# Substitutions in a minibinder against a Rhodococcus DUF732 protein

The target was a DUF732 domain-containing protein from Rhodococcus.

Target sequence, possibly a single domain: MVRTTTTKASSIDSSGAPLFIAALNRLDFPNEYGNDYLYLQAIYVCASLDEGKTFVATGAGLLESNPEWTPEQAGQLAGIAIGAFCDQHEGKIPGR

Starting binder: MSKETKKKLLKIFMIGIEFGIKFKLVEKPGFMNSAEEMEAFLSLPETRKQYEKEMEERKKEIIKILDE

Structure prediction before any mutation:
């Protein structure tokens, strides 16, 4: 039995990517390695949540890979990535 | 920017602001590893008050972003 994950990457990419970068730019979000690196972080966020990991585990993973980011920055990127690319995960937000 | 695009940008930005504040708040008290513990902590009256205070400060920045 093969488990298959279906993604809608083309529809998300066409509408979400400019907004993701625009939102991060408005926060003056750290961008030492360029926009492609930030996109890779967003891919990680959505993949982590697709695998069933919690918001907490996903945010901790971002800080582990980006120790120079603050916890607030990790949460900001994760939230913007969810809204831009994988908004089915909005229910992962604790305390709503 | 179209009205539809501006609405989508605002929504995305607000999700980021919310996650940012909440993740910051839970990190300091010994960082809770369960969704249940995080949910309980974020529901405490003092935590909710702090969240609303920080969100209000961020709303000022949201308005500036949308007035471009």

Every structure and every effect on binding described here came from computation, not experiment.

## Glutamate 18 to tryptophan, glycine 20 to asparagine

The binder's Glu18 lay against the target's Ile93 and formed a salt bridge with its Arg96, while Gly20 grazed the target's Pro71, Glu72, Gly75 and Gln76. The predicted verdict was a severely impaired binder. The variant could not be placed reliably on the target, so its contacts offered no explanation, and the starting design remained the parent.

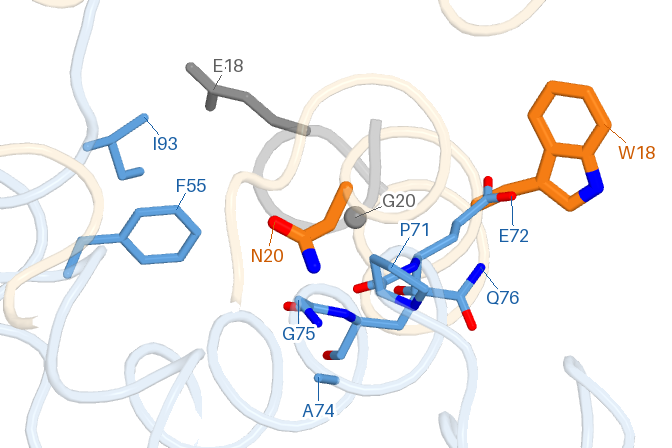
Glutamate 18 to tryptophan and glycine 20 to asparagine are overlaid on the parent's pose near target Glu72, Gln76 and Ile93, with old side chains gray, new ones orange and target residues blue. The close-ups each come from a single predicted structure, whose polar contacts are dashed; a bond that most other predictions lack is treated as absent in the text.

## Glycine 20 to tryptophan

This variant changed only Gly20, beside the target's Gly75 and Gln76. Predicted binding suffered badly. Tryptophan touched both residues and reached the target's Leu27, but added contact did not mean a better fit. Glycine probably let the binder's first helix approach more closely than a side chain would allow.

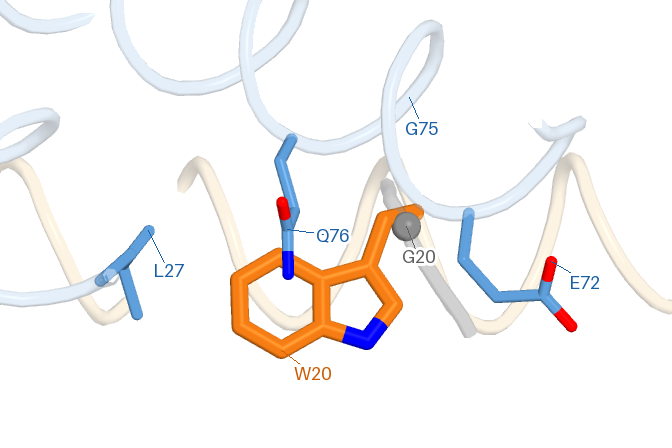
Glycine 20 to tryptophan is shown with target Leu27, Gly75 and Gln76.

## Lysine 11 to arginine, phenylalanine 19 to alanine

The binder's Lys11 paired with the target's Glu90, and Phe19 rested against the target's Phe55, Gly75, Gly79, Ile82 and Ile93. Scoring suggested better binding, and this variant became the parent. Arg11 kept the salt bridge, Ala19 touched only Phe55 and Ile93, and the binder's Met32 reached the target's Val56 and Ala57. Removing the ring may have relieved crowding, though arginine could also have contributed.

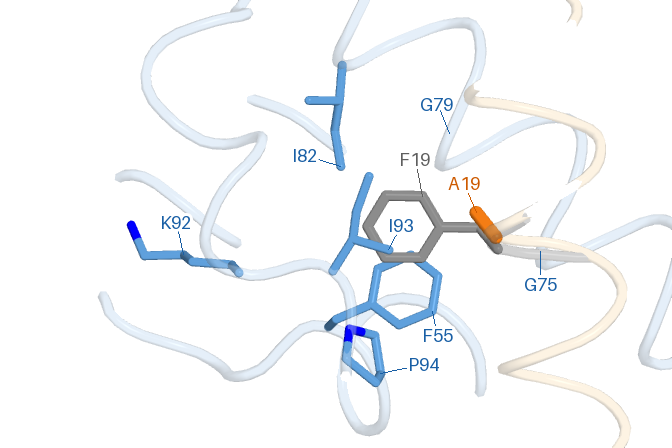
Phenylalanine 19 to alanine is shown with target Phe55, Gly79 and Ile93.

## Leucine 9 to valine, valine 26 to phenylalanine

The binder's Leu9 covered the target's Ala22 and Ala23, while Val26 brushed the target's Val56. The modelled verdict was a much weaker binder. Val9 added contacts with the target's Leu19 and Arg26, and Phe26 met its Val56 and Pro94. These gains did not explain the decline, although valine's poorer fit to helices or the ring's bulk might.

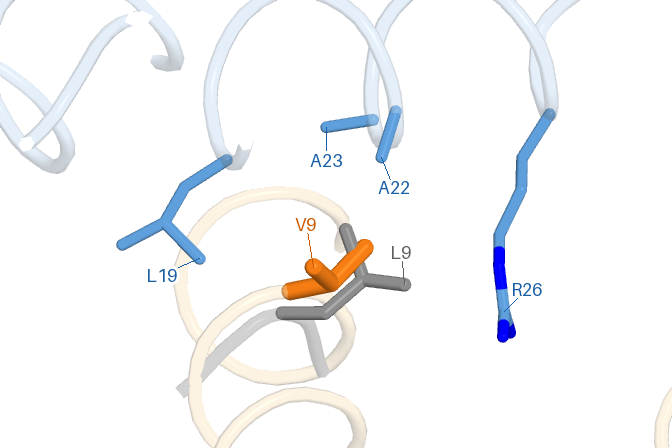
Leucine 9 to valine is shown with target Leu19, Ala22, Ala23 and Arg26.

## Isoleucine 15 to glutamate, glutamate 18 to glutamine

The binder's Ile15 sat against the target's Gly79 and Glu90, and Glu18 paired with the target's Arg96. Predicted binding fell sharply, and no trustworthy bound arrangement emerged. Putting an acid near Glu90 and neutralizing the partner of Arg96 were both plausible causes.

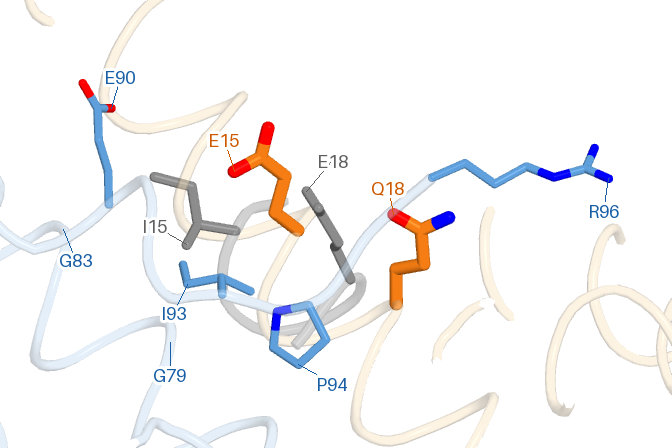
Isoleucine 15 to glutamate and glutamate 18 to glutamine are shown with target Gly79, Glu90 and Arg96.

## Phenylalanine 13 to methionine, alanine 19 to arginine

The binder's Phe13 lay across the target's Ala23, Arg26 and Leu27, while Ala19 touched the target's Phe55 and Ile93. The calculation pointed to poorer binding. Met13 kept the same neighbors, and Arg19 hydrogen-bonded to the backbone of the target's Glu90. However, the binder lost the Glu18 salt bridge and the Lys22 hydrogen bond to the target's Pro94, perhaps because the long arginine disturbed that region.

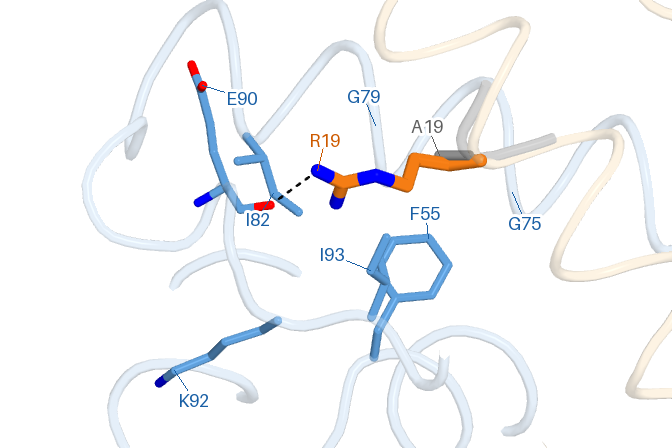
Alanine 19 to arginine is shown with target Phe55, Gly79, Glu90 and Ile93.

## Methionine 38 to isoleucine, arginine 48 to glutamine

Met38, in the binder's second helix, touched the target's Pro94, while Arg48, in the third, had no lasting contact with the target. The predicted verdict was an improved binder, and both substitutions were carried forward. Ile38 only skimmed the target's Val56 and Pro94, and Gln48 stayed clear of the interface. The contacts did not explain the gain or show which substitution produced it.

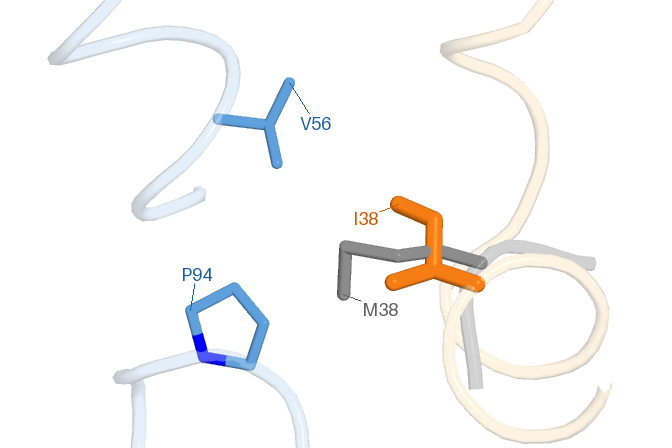
Methionine 38 to isoleucine is shown with target Val56 and Pro94.

## Glutamate 18 to lysine

This substitution reversed the charge of the binder residue paired with the target's Arg96. Predicted binding suffered. Lys18 found no stable partner, and small gains nearby did not compensate. With only one residue changed, the result supported a preference for negative charge opposite Arg96.

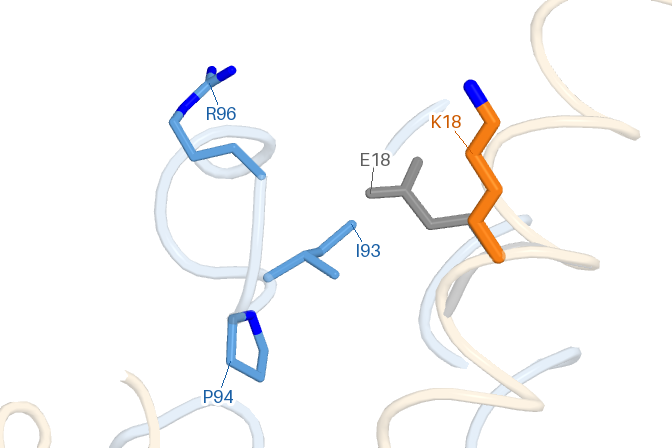
Glutamate 18 to lysine is shown with target Ile93, Pro94 and Arg96.

## Alanine 19 to leucine, glycine 20 to glutamine

The binder's Ala19 touched the target's Phe55, and Gly20 lay close to the target helix carrying Glu72 and Gln76. Scoring suggested weaker binding. Leu19 added the target's Gly75, Ala78, Gly79 and Ile93, and Gln20 met Glu72 and Gln76, but the binder's Phe23 lost the target's Leu63. The larger side chains may have nudged the helix out of position.

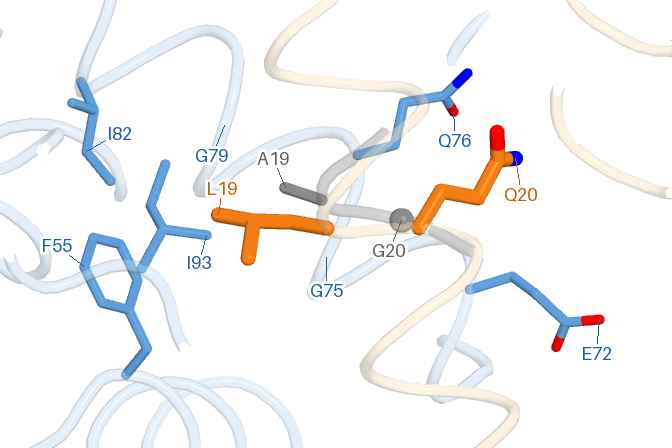
Alanine 19 to leucine and glycine 20 to glutamine are shown with target Phe55, Glu72, Gln76 and Gly79.

## Glycine 20 to glutamine, glutamate 27 to valine

The binder's Gly20 lightly contacted the target around Gly75, and Glu27 rested on the target's Pro71. The computed verdict was an impaired binder. Val27 kept the proline contact, while Gln20 again pressed against the target's Glu72 and Gln76. The result fitted a shortage of room at position 20, although valine could have shared the cost.

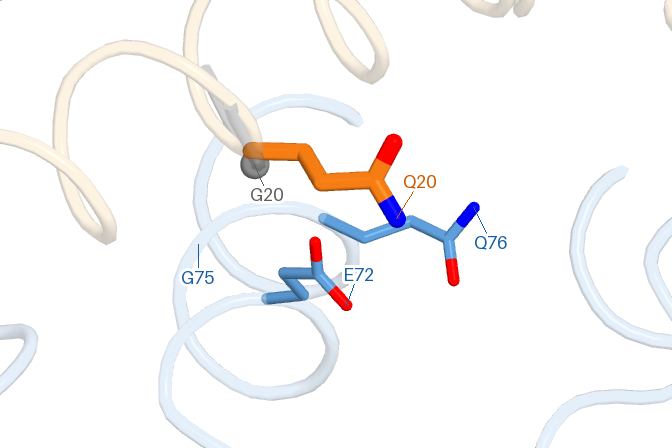
Glycine 20 to glutamine is shown with target Glu72, Gly75 and Gln76.

## Phenylalanine 13 to methionine, lysine 22 to glutamine

The binder's Phe13 covered the target's Ala23, Arg26 and Leu27, while Lys22 touched the target's Pro94 and hydrogen-bonded to its backbone. Predicted binding suffered greatly. Met13 retained its neighbors, but Gln22 touched Pro94 without the hydrogen bond. Lysine's reach and charge probably suited that backbone carbonyl, though losing the aromatic ring may also have mattered.

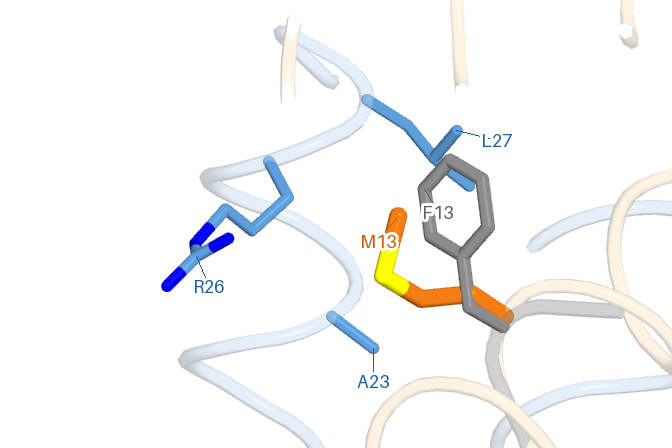
Phenylalanine 13 to methionine is shown with target Ala23, Arg26 and Leu27.

## Lysine 22 to tyrosine, lysine 24 to arginine

The binder's Lys22 bonded to the backbone of the target's Pro94, and Lys24 paired with the target's Glu72. Scoring suggested far poorer binding. Arg24 preserved the salt bridge and added the target's Pro71, while Tyr22 lay against its Pro94 and Gly95 without hydrogen bonding. The missing bond was again a likely contributor.

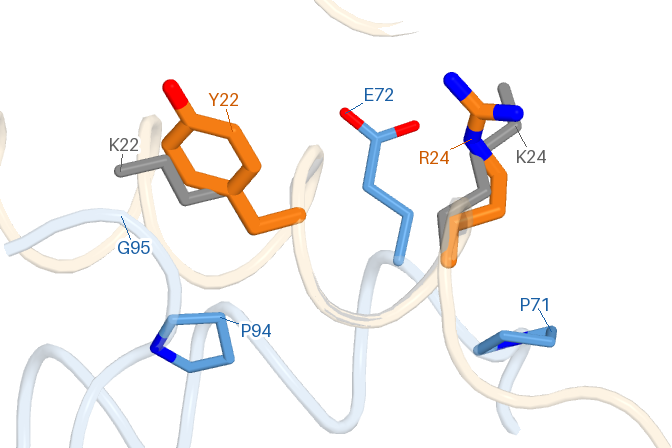
Lysine 22 to tyrosine and lysine 24 to arginine are shown with target Pro71, Glu72, Pro94 and Gly95.

## Phenylalanine 13 to methionine, glycine 20 to glutamine

Two turns apart on the binder's first helix, Phe13 faced the target's Ala23, Arg26 and Leu27, and Gly20 skirted its Glu72 and Gln76. The predicted verdict was a heavily impaired binder. Both new side chains contacted those same residues, but the binder's Ile12 lost the target's Ile80, and Arg58 lost its salt bridge to Glu72. These losses suggested a shift in how the binder sat.

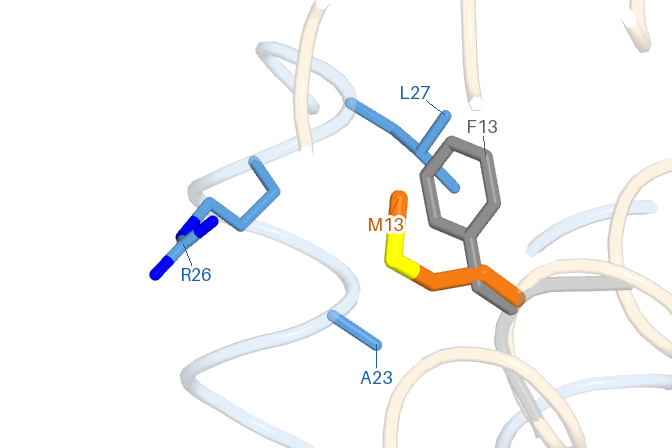
Phenylalanine 13 to methionine is shown beside target Ala23, Arg26 and Leu27.

## Isoleucine 12 to arginine, arginine 58 to aspartate

The binder's Ile12 nestled among the target's Leu19, Ala23, Ile80, Gly83 and Ala84, while Arg58 paired with the target's Glu72. Modelled binding dropped steeply. Arg12 lost Ala23 and Ile80, and Asp58 put negative charge beside Glu72. A charge in a hydrophobic patch and repulsion in place of attraction could each have been costly.

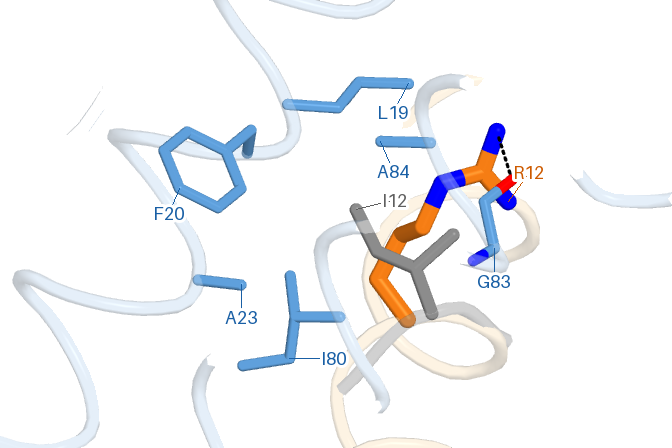
Isoleucine 12 to arginine is shown with target Leu19, Ala23, Ile80 and Ala84.

## Phenylalanine 13 to lysine, lysine 24 to arginine

The binder's Phe13 spanned the target's Ala23, Arg26 and Leu27, and Lys24 formed a salt bridge with the target's Glu72. The calculation suggested poorer binding. Arg24 kept that bridge, but both Lys13 and the binder's Ile12 lost Ala23. Lysine probably covered this patch less well than the ring, and it brought positive charge toward Arg26.

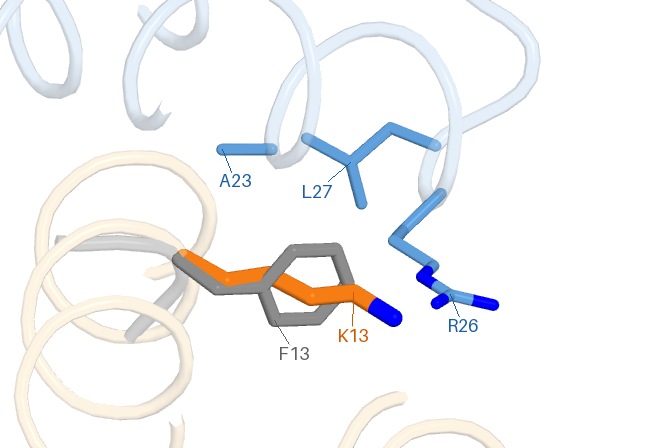
Phenylalanine 13 to lysine is shown with target Ala23, Arg26 and Leu27.

## Isoleucine 12 to leucine, isoleucine 65 to valine

The binder's Ile12 occupied the patch around the target's Leu19 and Ile80, and Ile65 leaned on the target's Arg26. The predicted verdict was a roughly equivalent binder, so the parent was kept. Val65 still touched Arg26. Leu12 lost the target's Ala23 and Ile80, as arginine had, which hinted that staying hydrophobic mattered more than those particular contacts.

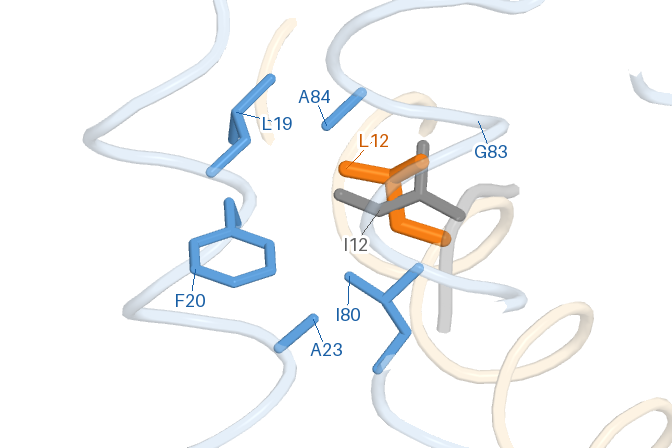
Isoleucine 12 to leucine is shown with target Leu19, Ala23, Ile80 and Ala84.

## Methionine 32 to glutamine

Met32, in a binder loop, had no persistent target contact in this parent. Predicted binding improved, and the variant became the new parent. Gln32 also stayed off the target, but the neighboring Phe31 gained the target's Ala60 and Leu63, and the binder's Ile38 settled against the target's Pro94. The benefit was probably indirect, with a polar residue favoring a loop shape that presented Phe31 better.

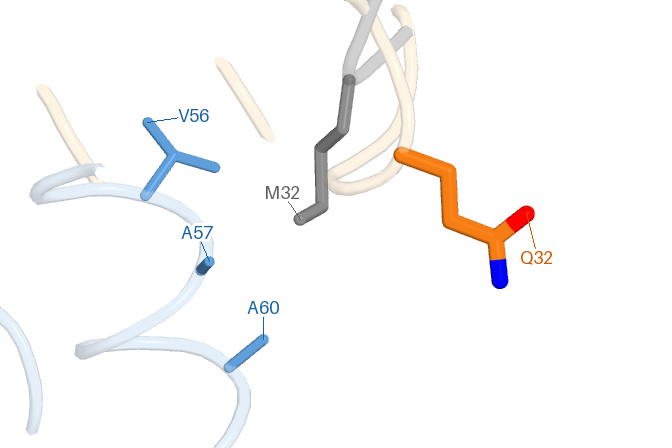
Methionine 32 to glutamine is shown with target Val56, Ala57 and Ala60.

## Phenylalanine 13 to tyrosine, glutamate 18 to aspartate

The binder's Phe13 touched the target's Ala23, Arg26 and Leu27, and Glu18 paired with the target's Arg96. Scoring suggested weaker binding. Asp18 kept the salt bridge, but Tyr13 lost Ala23, and the binder's Phe31 lost the target's Val56 and Ala60. The added hydroxyl or the shorter acid may have shifted the binder.

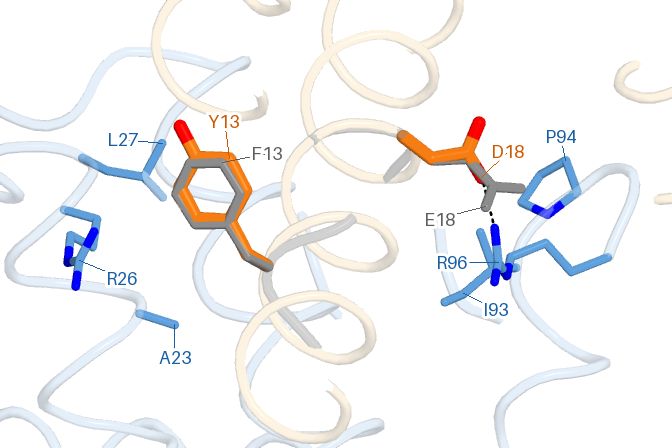
Phenylalanine 13 to tyrosine and glutamate 18 to aspartate are shown with target Ala23, Arg26, Leu27 and Arg96.

## Lysine 22 to glutamine, arginine 58 to lysine

The binder's Lys22 hydrogen-bonded to the backbone of the target's Pro94, and Arg58 paired with the target's Glu72. The predicted verdict was a greatly weakened binder. Lys58 maintained the salt bridge, whereas Gln22 lost the hydrogen bond and the binder's Glu39 lost contact with Pro94. Every replacement of Lys22 had removed that bond and accompanied a large predicted decline, though none was tested alone.

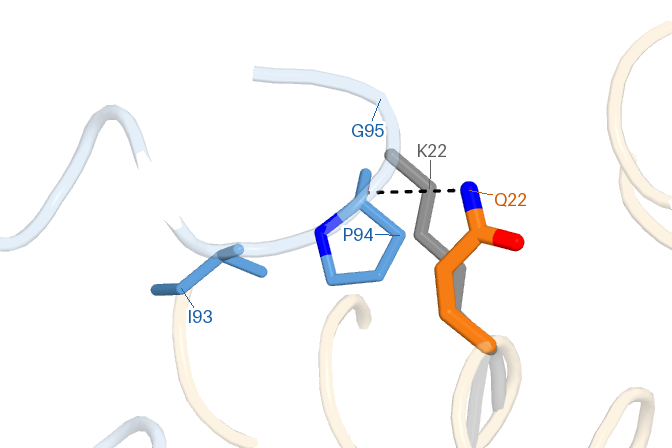
Lysine 22 to glutamine is shown with target Ile93, Pro94 and Gly95.

## The final design

The best design was the methionine 32 to glutamine variant. It also carried lysine 11 to arginine, phenylalanine 19 to alanine, methionine 38 to isoleucine and arginine 48 to glutamine. It was predicted to bind far better than the starting design, with a confidently modelled interface.

Final binder: MSKETKKKLLRIFMIGIEAGIKFKLVEKPGFQNSAEEIEAFLSLPETQKQYEKEMEERKKEIIKILDE

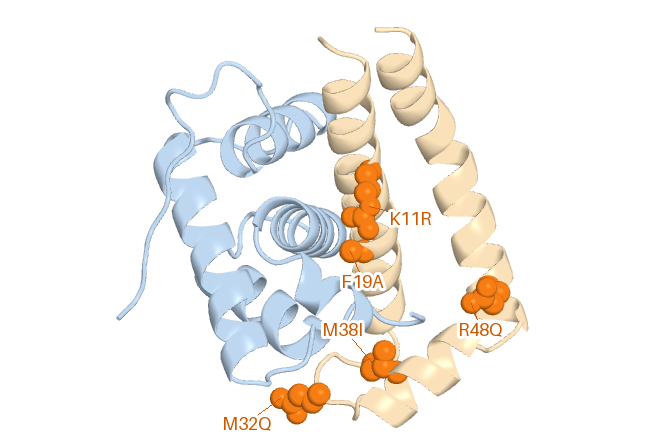
The final complex is shown with the target pale blue, the binder pale orange and side chains that differ from the start as orange spheres.

## What the predictions favored for this target

The predictions favored a binder helix with hydrophobic side chains at the main contact points. Isoleucine or leucine at position 12 suited the patch around the target's Leu19 and Ala84. Phe13 covered the target's Ala23, Arg26 and Leu27, and Ile15 lay against its Gly79. Phe23, never substituted, made broad contact around the target's Phe55, Leu63 and Ala74, with the binder's Phe31 nearby. Between these anchors, small residues fared best: alanine at 19 and glycine at 20.

Around that core, the favored design had Arg11 opposite the target's Glu90, Glu18 opposite its Arg96, Lys24 and Arg58 opposite its Glu72, and Lys22 reaching its Pro94 backbone. Glutamine was preferred over methionine at loop position 32.

The clearest things to avoid were bulk at binder position 20 and positive charge at 18, each tested alone. Paired substitutions also argued against replacing Phe13 or Lys22, enlarging Ala19, charging positions 12 or 15, and placing an acid at 58. Extra contacts alone were a poor guide to predicted binding.